# Design review: an antibody Fv against Tpau_2998

The target is protein Tpau_2998 from Tsukamurella paurometabola.

Target sequence: MQPVESSAIEAAGYDPAEQILALRFTGGATYLYYEVPPEVFDDLLAAESTGRFVNGIVKPRFRAVAL

Starting Fv, numbered sequentially along each chain: VH: EVQLVESGGGLVQPGGSLRLSCAASGFTIKGNEMNWVRQAPGKGLEWVGEIFEFFNKPTTHYAESVKGRFTISRDDSKNSLYLQMNSLKTEDTAVYYCARGGKYVDERYRVYNEPSPWGQGTTVTVSS VL: DIVMTQTPLSLSVTPGQPASISCKSSQSLLDSNGTTWLNWVLQKPGQSPQRLIYEASNRVSGVPDRFSGSGSGTDFTLKISRVEAEDVGVYYCMQRLEPPTFGQGTKLEIK

In silico complex, binder last:
Amino acid sequence: MQPVESSAIEAAGYDPAEQILALRFTGGATYLYYEVPPEVFDDLLAAESTGRFVNGIVKPRFRAVAL
Amino acid sequence: EVQLVESGGGLVQPGGSLRLSCAASGFTIKGNEMNWVRQAPGKGLEWVGEIFEFFNKPTTHYAESVKGRFTISRDDSKNSLYLQMNSLKTEDTAVYYCARGGKYVDERYRVYNEPSPWGQGTTVTVSS
Amino acid sequence: DIVMTQTPLSLSVTPGQPASISCKSSQSLLDSNGTTWLNWVLQKPGQSPQRLIYEASNRVSGVPDRFSGSGSGTDFTLKISRVEAEDVGVYYCMQRLEPPTFGQGTKLEIK
């Protein structure tokens, strides 16, 4: 298992009706993630390390668009 | 036609205040990253700050050179962006542009590769 | 802040000839998601800036294909395969990985 690089998350937002997660990384890079179930967002908010959760769970599972 | 139009520039003394406006048409500024960028006479471009809002949580960021003196805001009912400039200094003399900083995002969160609009600019002169 | 350094600062080109502008960043512009946050912006004489290239190599809709961007990490290049009179202006590279910063600009003139 390879180490996962940590990414600093400055802000997160979620639209439960459209199931869109918005992540703003430190420095201002913003991504939209599509078809994200609300329980994934709840788990993100509860995670001990937001960066590890994003790298391990969010990025591998969901289609993303850089803004 | 997508358009941004800045206004409110003028001559002001050091220590004074000025409020710039940016009216958007052809797209909704809510849900999109909006920026202020300035250009001092004969100089290059300098980012001033941004505002964006995802999911009703507006966020602003500022260049260190203006932090604490400038405030960016939006009026969604007028589809307009504002820059409140306080404690102005001579080094704040520039043409000020508003611009959409990122890709266009529509109300359904579809993302488009369109030209990113910049306004024509409004001139601020800070001089004794 | 990420420092963006452009070379040359001025360029005079015969119409129909190629032009090349270099941009170097003080740190990598590649983020952990695989995006390279480098834009090229053109300001034509008497006009507002306009974006030409995003993510190092992608042309904005409507930008002619004679413009191409390349590079990765810290070293980037904008090329114009055949310069036309309408291409005159100042070209800026700009990063968006952090709060945006611009290069000094490269003035392109026709000789």

All structures and changes in binding described here are computed predictions, unconfirmed by measurement.

## Trial 1: light W37Y

Light Trp37 in CDR-L1 lies against target Ala29, Tyr31, Ala66 and Leu67. W37Y comes out ahead in the prediction and becomes the template, the design on which further swaps are made. Tyrosine keeps only the Ala29 contact, so the bulkier indole may fit poorly despite touching more.

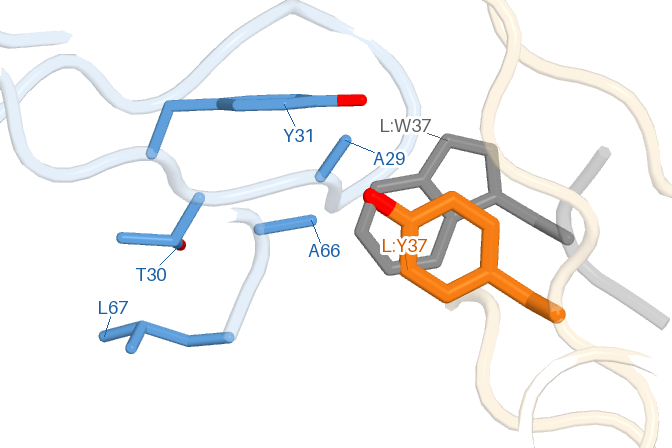
Light W37Y, with the old side chain gray, the new one orange, and target residues including Ala29 and Tyr31 blue. Throughout, dashed lines are the polar contacts of just the one model drawn; the description keeps to bonds found in a majority of the models.

## Trial 2: heavy F55Y

F55Y adds a hydroxyl to heavy Phe55, which rests on target Gly13 and Ala22 from CDR-H2. The design ranks lower and is dropped. Tyrosine moves to target Tyr14, Asp15 and Pro16, perhaps because the original nonpolar spot accommodates a hydroxyl poorly.

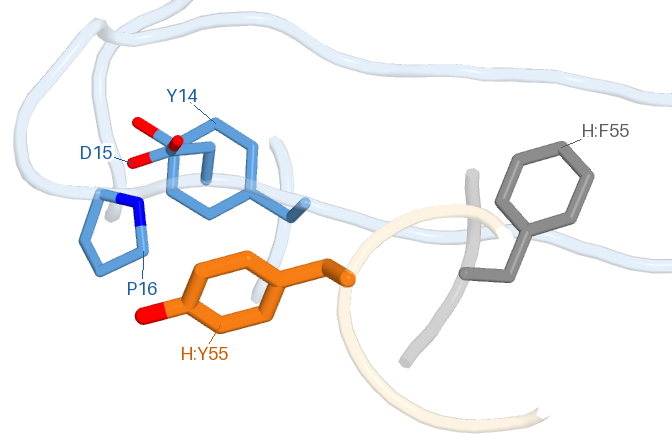
Heavy F55Y near target Tyr14, Asp15 and Pro16, with the old binder overlaid on the new pose.

## Trial 3: heavy R108H

Heavy Arg108 in CDR-H3 only grazes target Glu18. R108H ranks about level, leaving the template unchanged. Histidine hydrogen-bonds to Glu18, which may merely compensate for losing arginine's charge attraction.

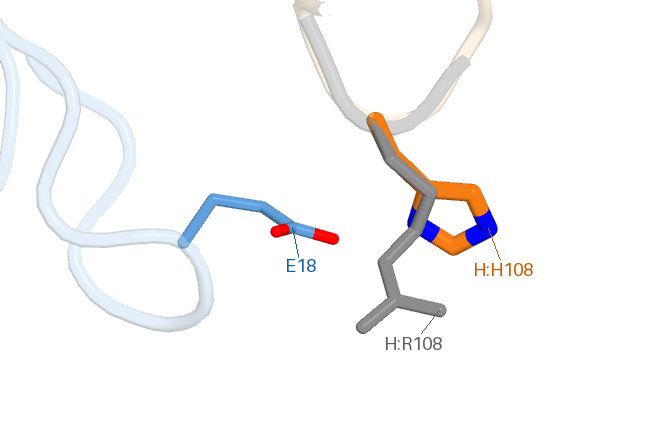
Heavy R108H beside target Glu18.

## Trial 4: heavy K57M, light Y37W and E98K

Heavy Lys57 has no stable contact, light Tyr37 touches target Ala29, and light Glu98 pairs with target Arg24 near the like-charged Glu10. Swapped together, they probably rank lower, and the template stands. Heavy Met57 and light Lys98 only brush target Met1 and Gly27, respectively, while tryptophan regains its earlier contacts. Trial 1 makes tryptophan a suspect, though it is not isolated here.

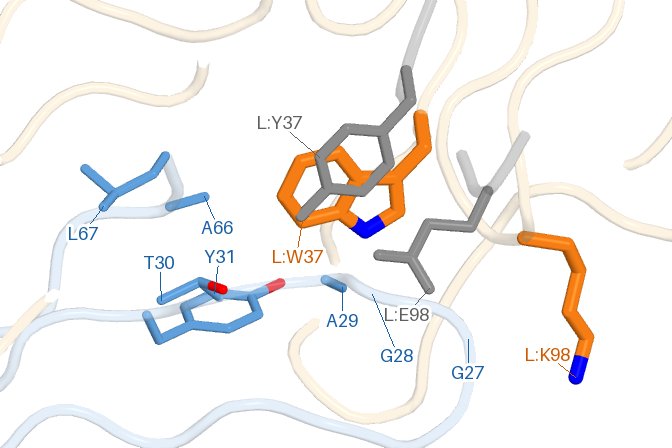
Light Y37W and E98K with target Gly27 to Tyr31, Ala66 and Leu67.

## Trial 5: heavy F55V

F55V puts a short, branched side chain where heavy Phe55 meets target Gly13 and Ala22. It probably comes out behind in the prediction and is not kept. Valine touches target Gly13 and Tyr14 but misses Ala22, suggesting that this template benefits from phenylalanine's nonpolar reach.

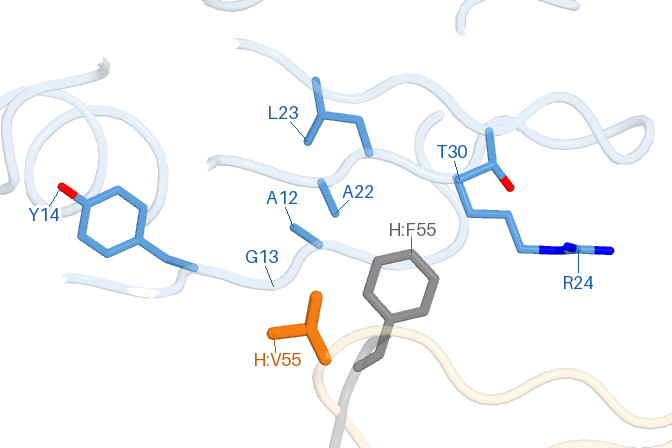
Heavy F55V with target Gly13, Tyr14 and Ala22.

## Trial 6: heavy K57M, light S32D and Y37W

These swaps replace the unengaged heavy Lys57, light Ser32 at the edge of target Lys59, and light Tyr37 on target Ala29. The ranking hardly moves, so none is retained. Heavy Met57 reaches target Met1, Gln2 and Pro3, light Asp32 only skims Lys59, and tryptophan recovers its broader footprint. Gains and costs may cancel.

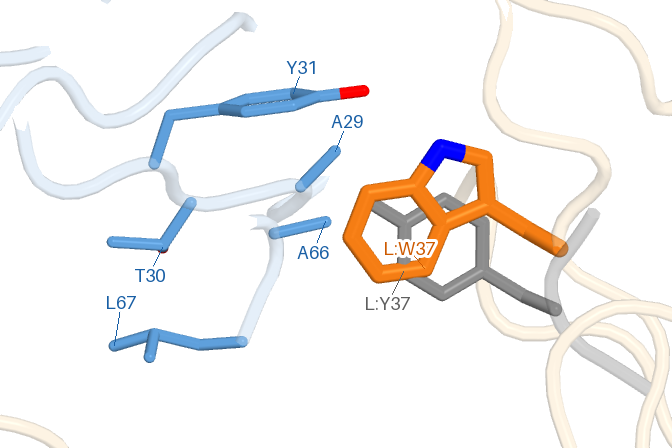
Light Y37W with target Ala29, Tyr31, Ala66 and Leu67.

## Trial 7: heavy K57M and P58K, light E98K

Neither heavy Lys57 nor Pro58 in CDR-H2 holds the target, while light Glu98 in CDR-L3 forms a salt bridge with target Arg24 close to Glu10. The combination ranks higher, and all three swaps enter the template.

Heavy Met57 now covers target strand residues Ala11 to Gly13 and Ala22 to Arg24, including the spot heavy Phe55 vacates. Heavy Lys58 stays free. Light Lys98 touches target Gly28 and sits near the like-charged Arg24, which gains a salt bridge from heavy Glu33. Flexible, nonpolar methionine plausibly suits this alanine-rich surface, but it did not settle there in trials 4 or 6, and no single swap can take the credit.

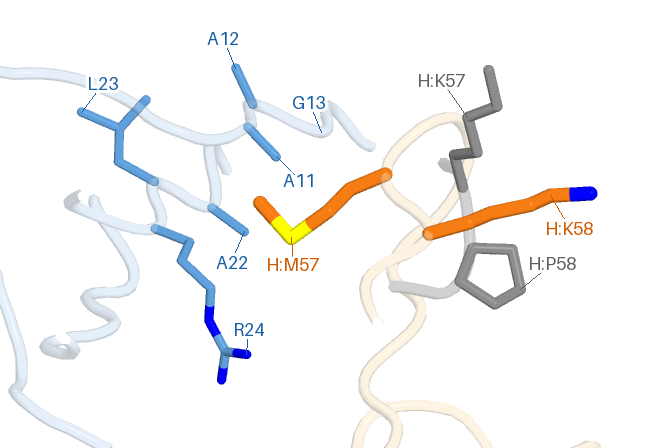
Heavy K57M and P58K with target Ala11 to Gly13 and Ala22 to Arg24, the old binder overlaid on the new pose.

## Trial 8: heavy F52R

Heavy Phe52 sits against target Thr30 and Leu67. With F52R the design comes out behind in the prediction, so phenylalanine stays. Arginine hydrogen-bonds to the target Gly28 backbone, but the pose shifts and heavy Glu33 and Glu50 lose their salt bridges to target Arg24. Repulsion between the neighboring arginines is a likely cause.

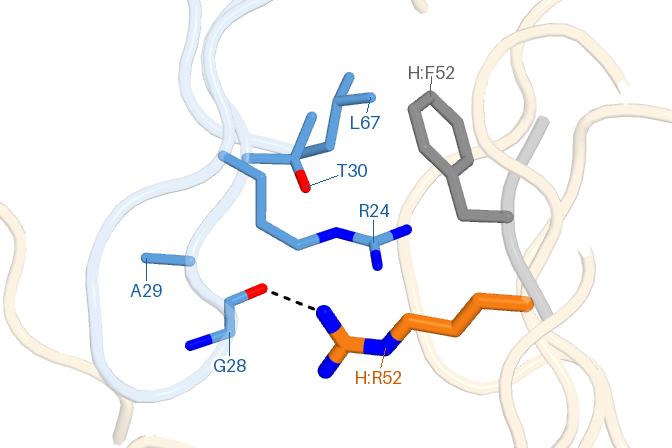
Heavy F52R with target Arg24, Gly28, Thr30 and Leu67.

## Trial 9: heavy G31F

Heavy Gly31 in CDR-H1 makes no lasting target contact. G31F ranks higher and joins the template. The ring finds no steady partner either, although heavy Val105 now reaches target Leu32. Direct contacts do not explain the gain; an effect on loop shape is possible.

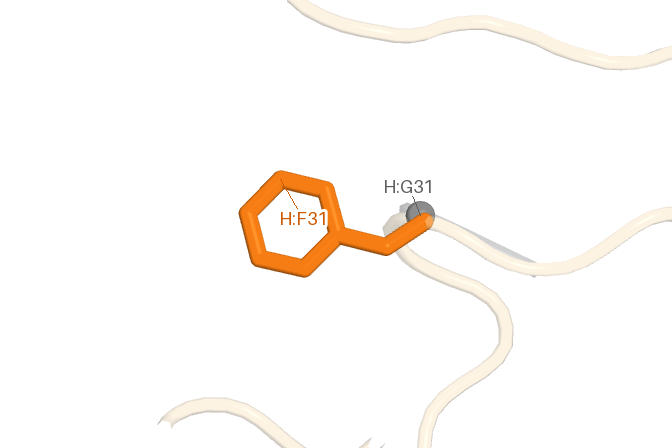
Heavy G31F, with no target residue close enough to draw.

## Trial 10: heavy F55Y

In this template heavy Phe55 lies on target Tyr14 and Asp15. F55Y comes out about even and is not adopted. Tyrosine keeps both contacts and hydrogen-bonds to Asp15, while heavy Glu33 loses its salt bridge. The ring's more polar setting may explain why the hydroxyl is tolerated better than in trial 2.

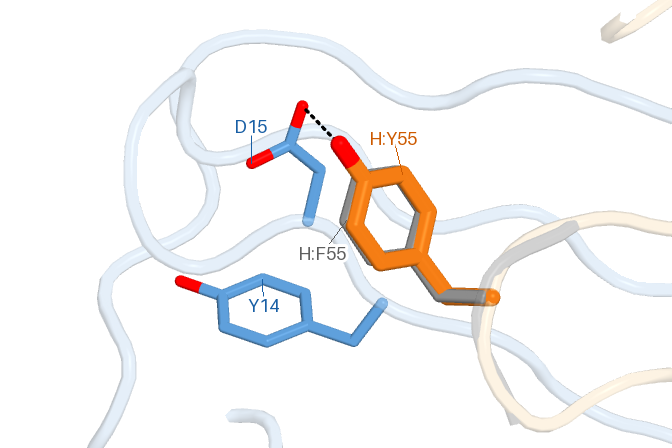
Heavy F55Y beside target Tyr14 and Asp15.

## Trial 11: heavy Y109M

Heavy Tyr109 in CDR-H3 hydrogen-bonds to target Asp15, contacts Asp15, Glu18 and Ile20, and bonds through its backbone to target Tyr34. Y109M ranks slightly lower and is set aside. Methionine preserves only the Ile20 contact and the backbone bond, which may cushion the loss of the ring and hydroxyl.

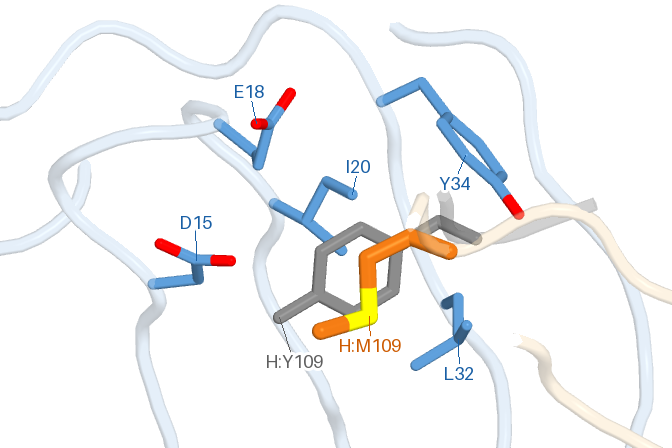
Heavy Y109M with target Asp15, Glu18, Ile20 and Tyr34.

## Trial 12: heavy F54H

Heavy Phe54 spans target Gly13, Tyr14, Asp15, Ile20 and Ala22. F54H comes out far behind in the prediction and is discarded. The pose shifts, histidine only grazes target Leu32 and Leu67, and heavy Phe52 loses its contacts, even as heavy Phe55 fills part of the vacancy. A polar ring probably suits this patch poorly, with the rearrangement adding to the cost.

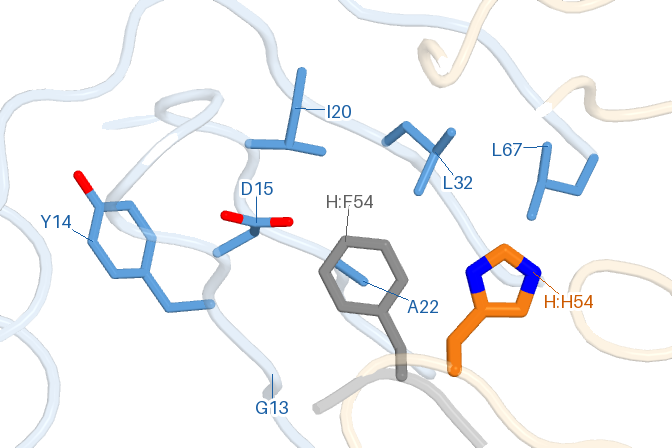
Heavy F54H with target Gly13 to Asp15, Ile20, Ala22, Leu32 and Leu67.

## Trial 13: heavy E33M and F54G, light Y37W

Heavy Glu33 pairs with target Arg24, heavy Phe54 covers the patch around target Ile20, and light Tyr37 touches target Ala29. The triple swap ranks slightly lower; the template holds. Heavy Met33 makes only marginal contact, heavy Gly54 makes no steady one, and tryptophan regains its partners. Heavy Phe55 moves onto target Ile20 and Ala22 and forms a backbone hydrogen bond with target Tyr14, perhaps softening the loss.

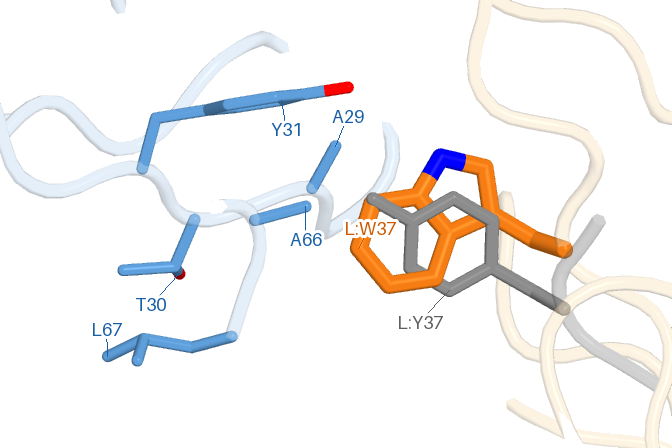
Light Y37W beside target Ala29, Tyr31, Ala66 and Leu67.

## Trial 14: heavy F55K

F55K brings a positive charge to where heavy Phe55 meets target Tyr14 and Asp15. The result is roughly a tie, and phenylalanine remains. Lysine keeps both contacts and forms a salt bridge with Asp15, possibly offset by heavy Asn56 losing its bonds to the target Ala12 and Tyr14 backbone.

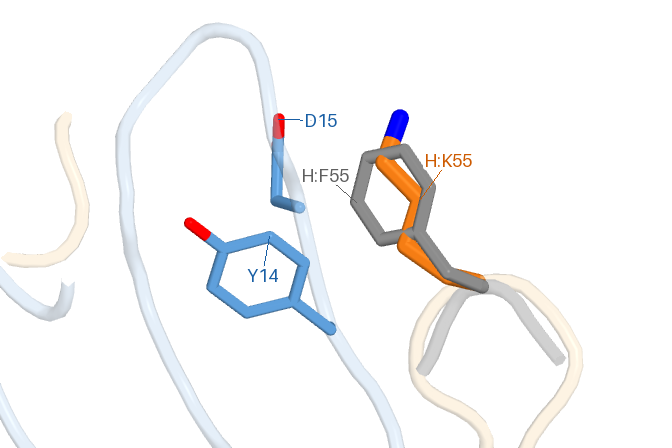
Heavy F55K beside target Tyr14 and Asp15.

## Trial 15: light Y37V

Light Tyr37 touches only target Ala29. Y37V ranks about the same and is not carried forward. Valine has no stable contact, suggesting that trial 1 owes more to removing tryptophan than to adding tyrosine.

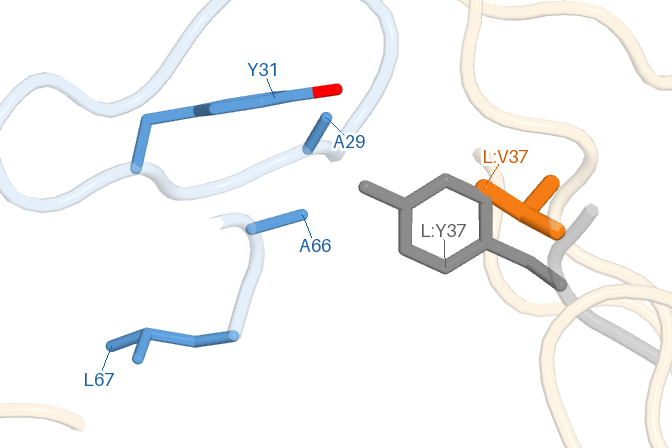
Light Y37V with target Ala29, Tyr31, Ala66 and Leu67.

## Trial 16: heavy G102F

Heavy Gly102 in CDR-H3 lies just within reach of target Leu67. G102F leaves the ranking essentially unchanged, and glycine stays. The ring finds no steady partner. New light-chain bonds to target Lys59 may balance those lost by heavy Glu33 and Asn56.

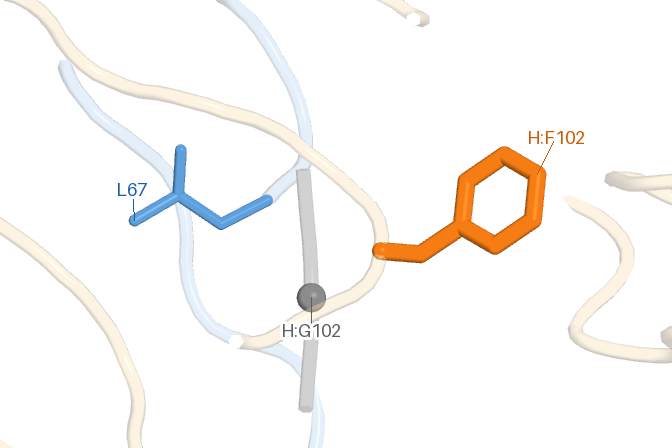
Heavy G102F near target Leu67.

## Trial 17: light D31Y, Y37L and K98Q

Light Asp31 hydrogen-bonds to target Tyr31, light Tyr37 meets target Ala29, and light Lys98 lies against target Arg24 and Gly28. The set comes out about level and is not kept. The new light Tyr31 contacts target Ala29, Tyr31 and Ala66 and bonds to the target Thr30 backbone. Leucine disengages, while glutamine keeps Gly28 and removes a charge repulsion. Losing the heavy Glu33 salt bridge may offset any gains.

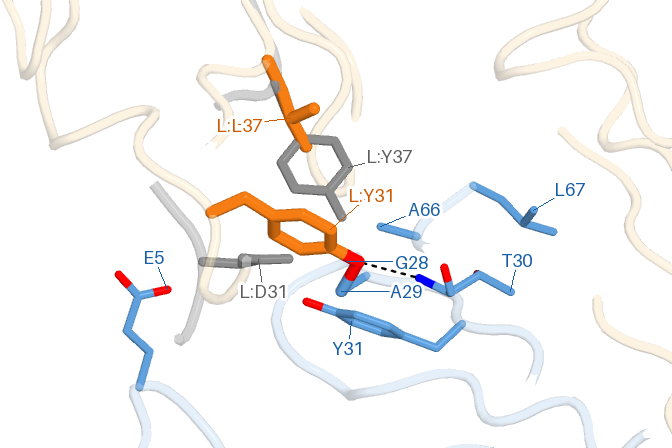
Light D31Y and Y37L with target Ala29, Thr30, Tyr31 and Ala66.

## Trial 18: heavy N113Y

Heavy Asn113 in CDR-H3 has no persistent target contact. N113Y ranks alongside the template and does not replace it. Tyrosine also stays off the target, and contact changes elsewhere appear to balance.

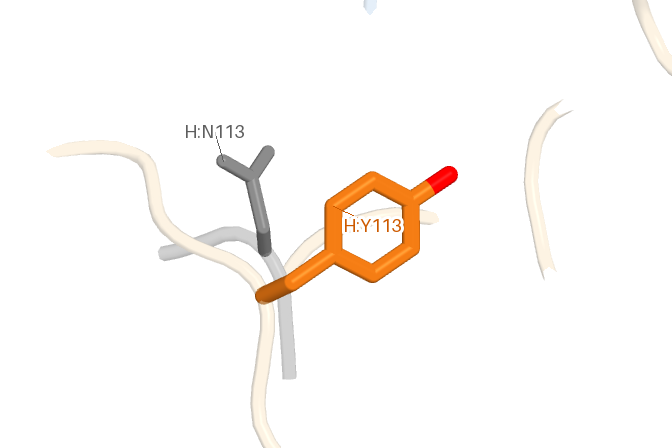
Heavy N113Y, with no target residue close enough to draw.

## The final design and what the predictions favor

The best design is the template from trial 9, carrying heavy G31F, K57M and P58K with light W37Y and E98K. It comes out far ahead of the start in the prediction.

Final sequence: VH: EVQLVESGGGLVQPGGSLRLSCAASGFTIKFNEMNWVRQAPGKGLEWVGEIFEFFNMKTTHYAESVKGRFTISRDDSKNSLYLQMNSLKTEDTAVYYCARGGKYVDERYRVYNEPSPWGQGTTVTVSS VL: DIVMTQTPLSLSVTPGQPASISCKSSQSLLDSNGTTYLNWVLQKPGQSPQRLIYEASNRVSGVPDRFSGSGSGTDFTLKISRVEAEDVGVYYCMQRLKPPTFGQGTKLEIK

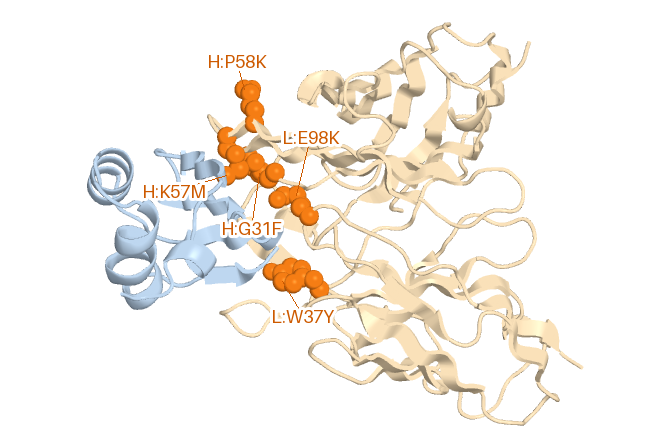
The final complex, with the target pale blue, the binder pale orange and changed side chains as orange spheres.

The predictions favor nonpolar cover over the target's strands: heavy Phe54 around target Gly13, Ile20 and Ala22, with heavy Met57 alongside, though methionine's benefit appears only in combination. Heavy Phe52, Val105 and Val111 gather around target Leu67. Heavy Tyr109 offers target Asp15 a ring and a hydroxyl, while acidic heavy Glu33 and Glu50 meet target Arg24. Phenylalanine is preferred to glycine at heavy 31, without direct contact.

Light 37 accepts tyrosine or valine, and heavy 55 tolerates tyrosine or lysine once it sits by target Asp15. Extra hydrogen bonds or salt bridges often leave the ranking unchanged. The predictions argue against tryptophan at light 37, histidine at heavy 54, and arginine at heavy 52 beside target Arg24.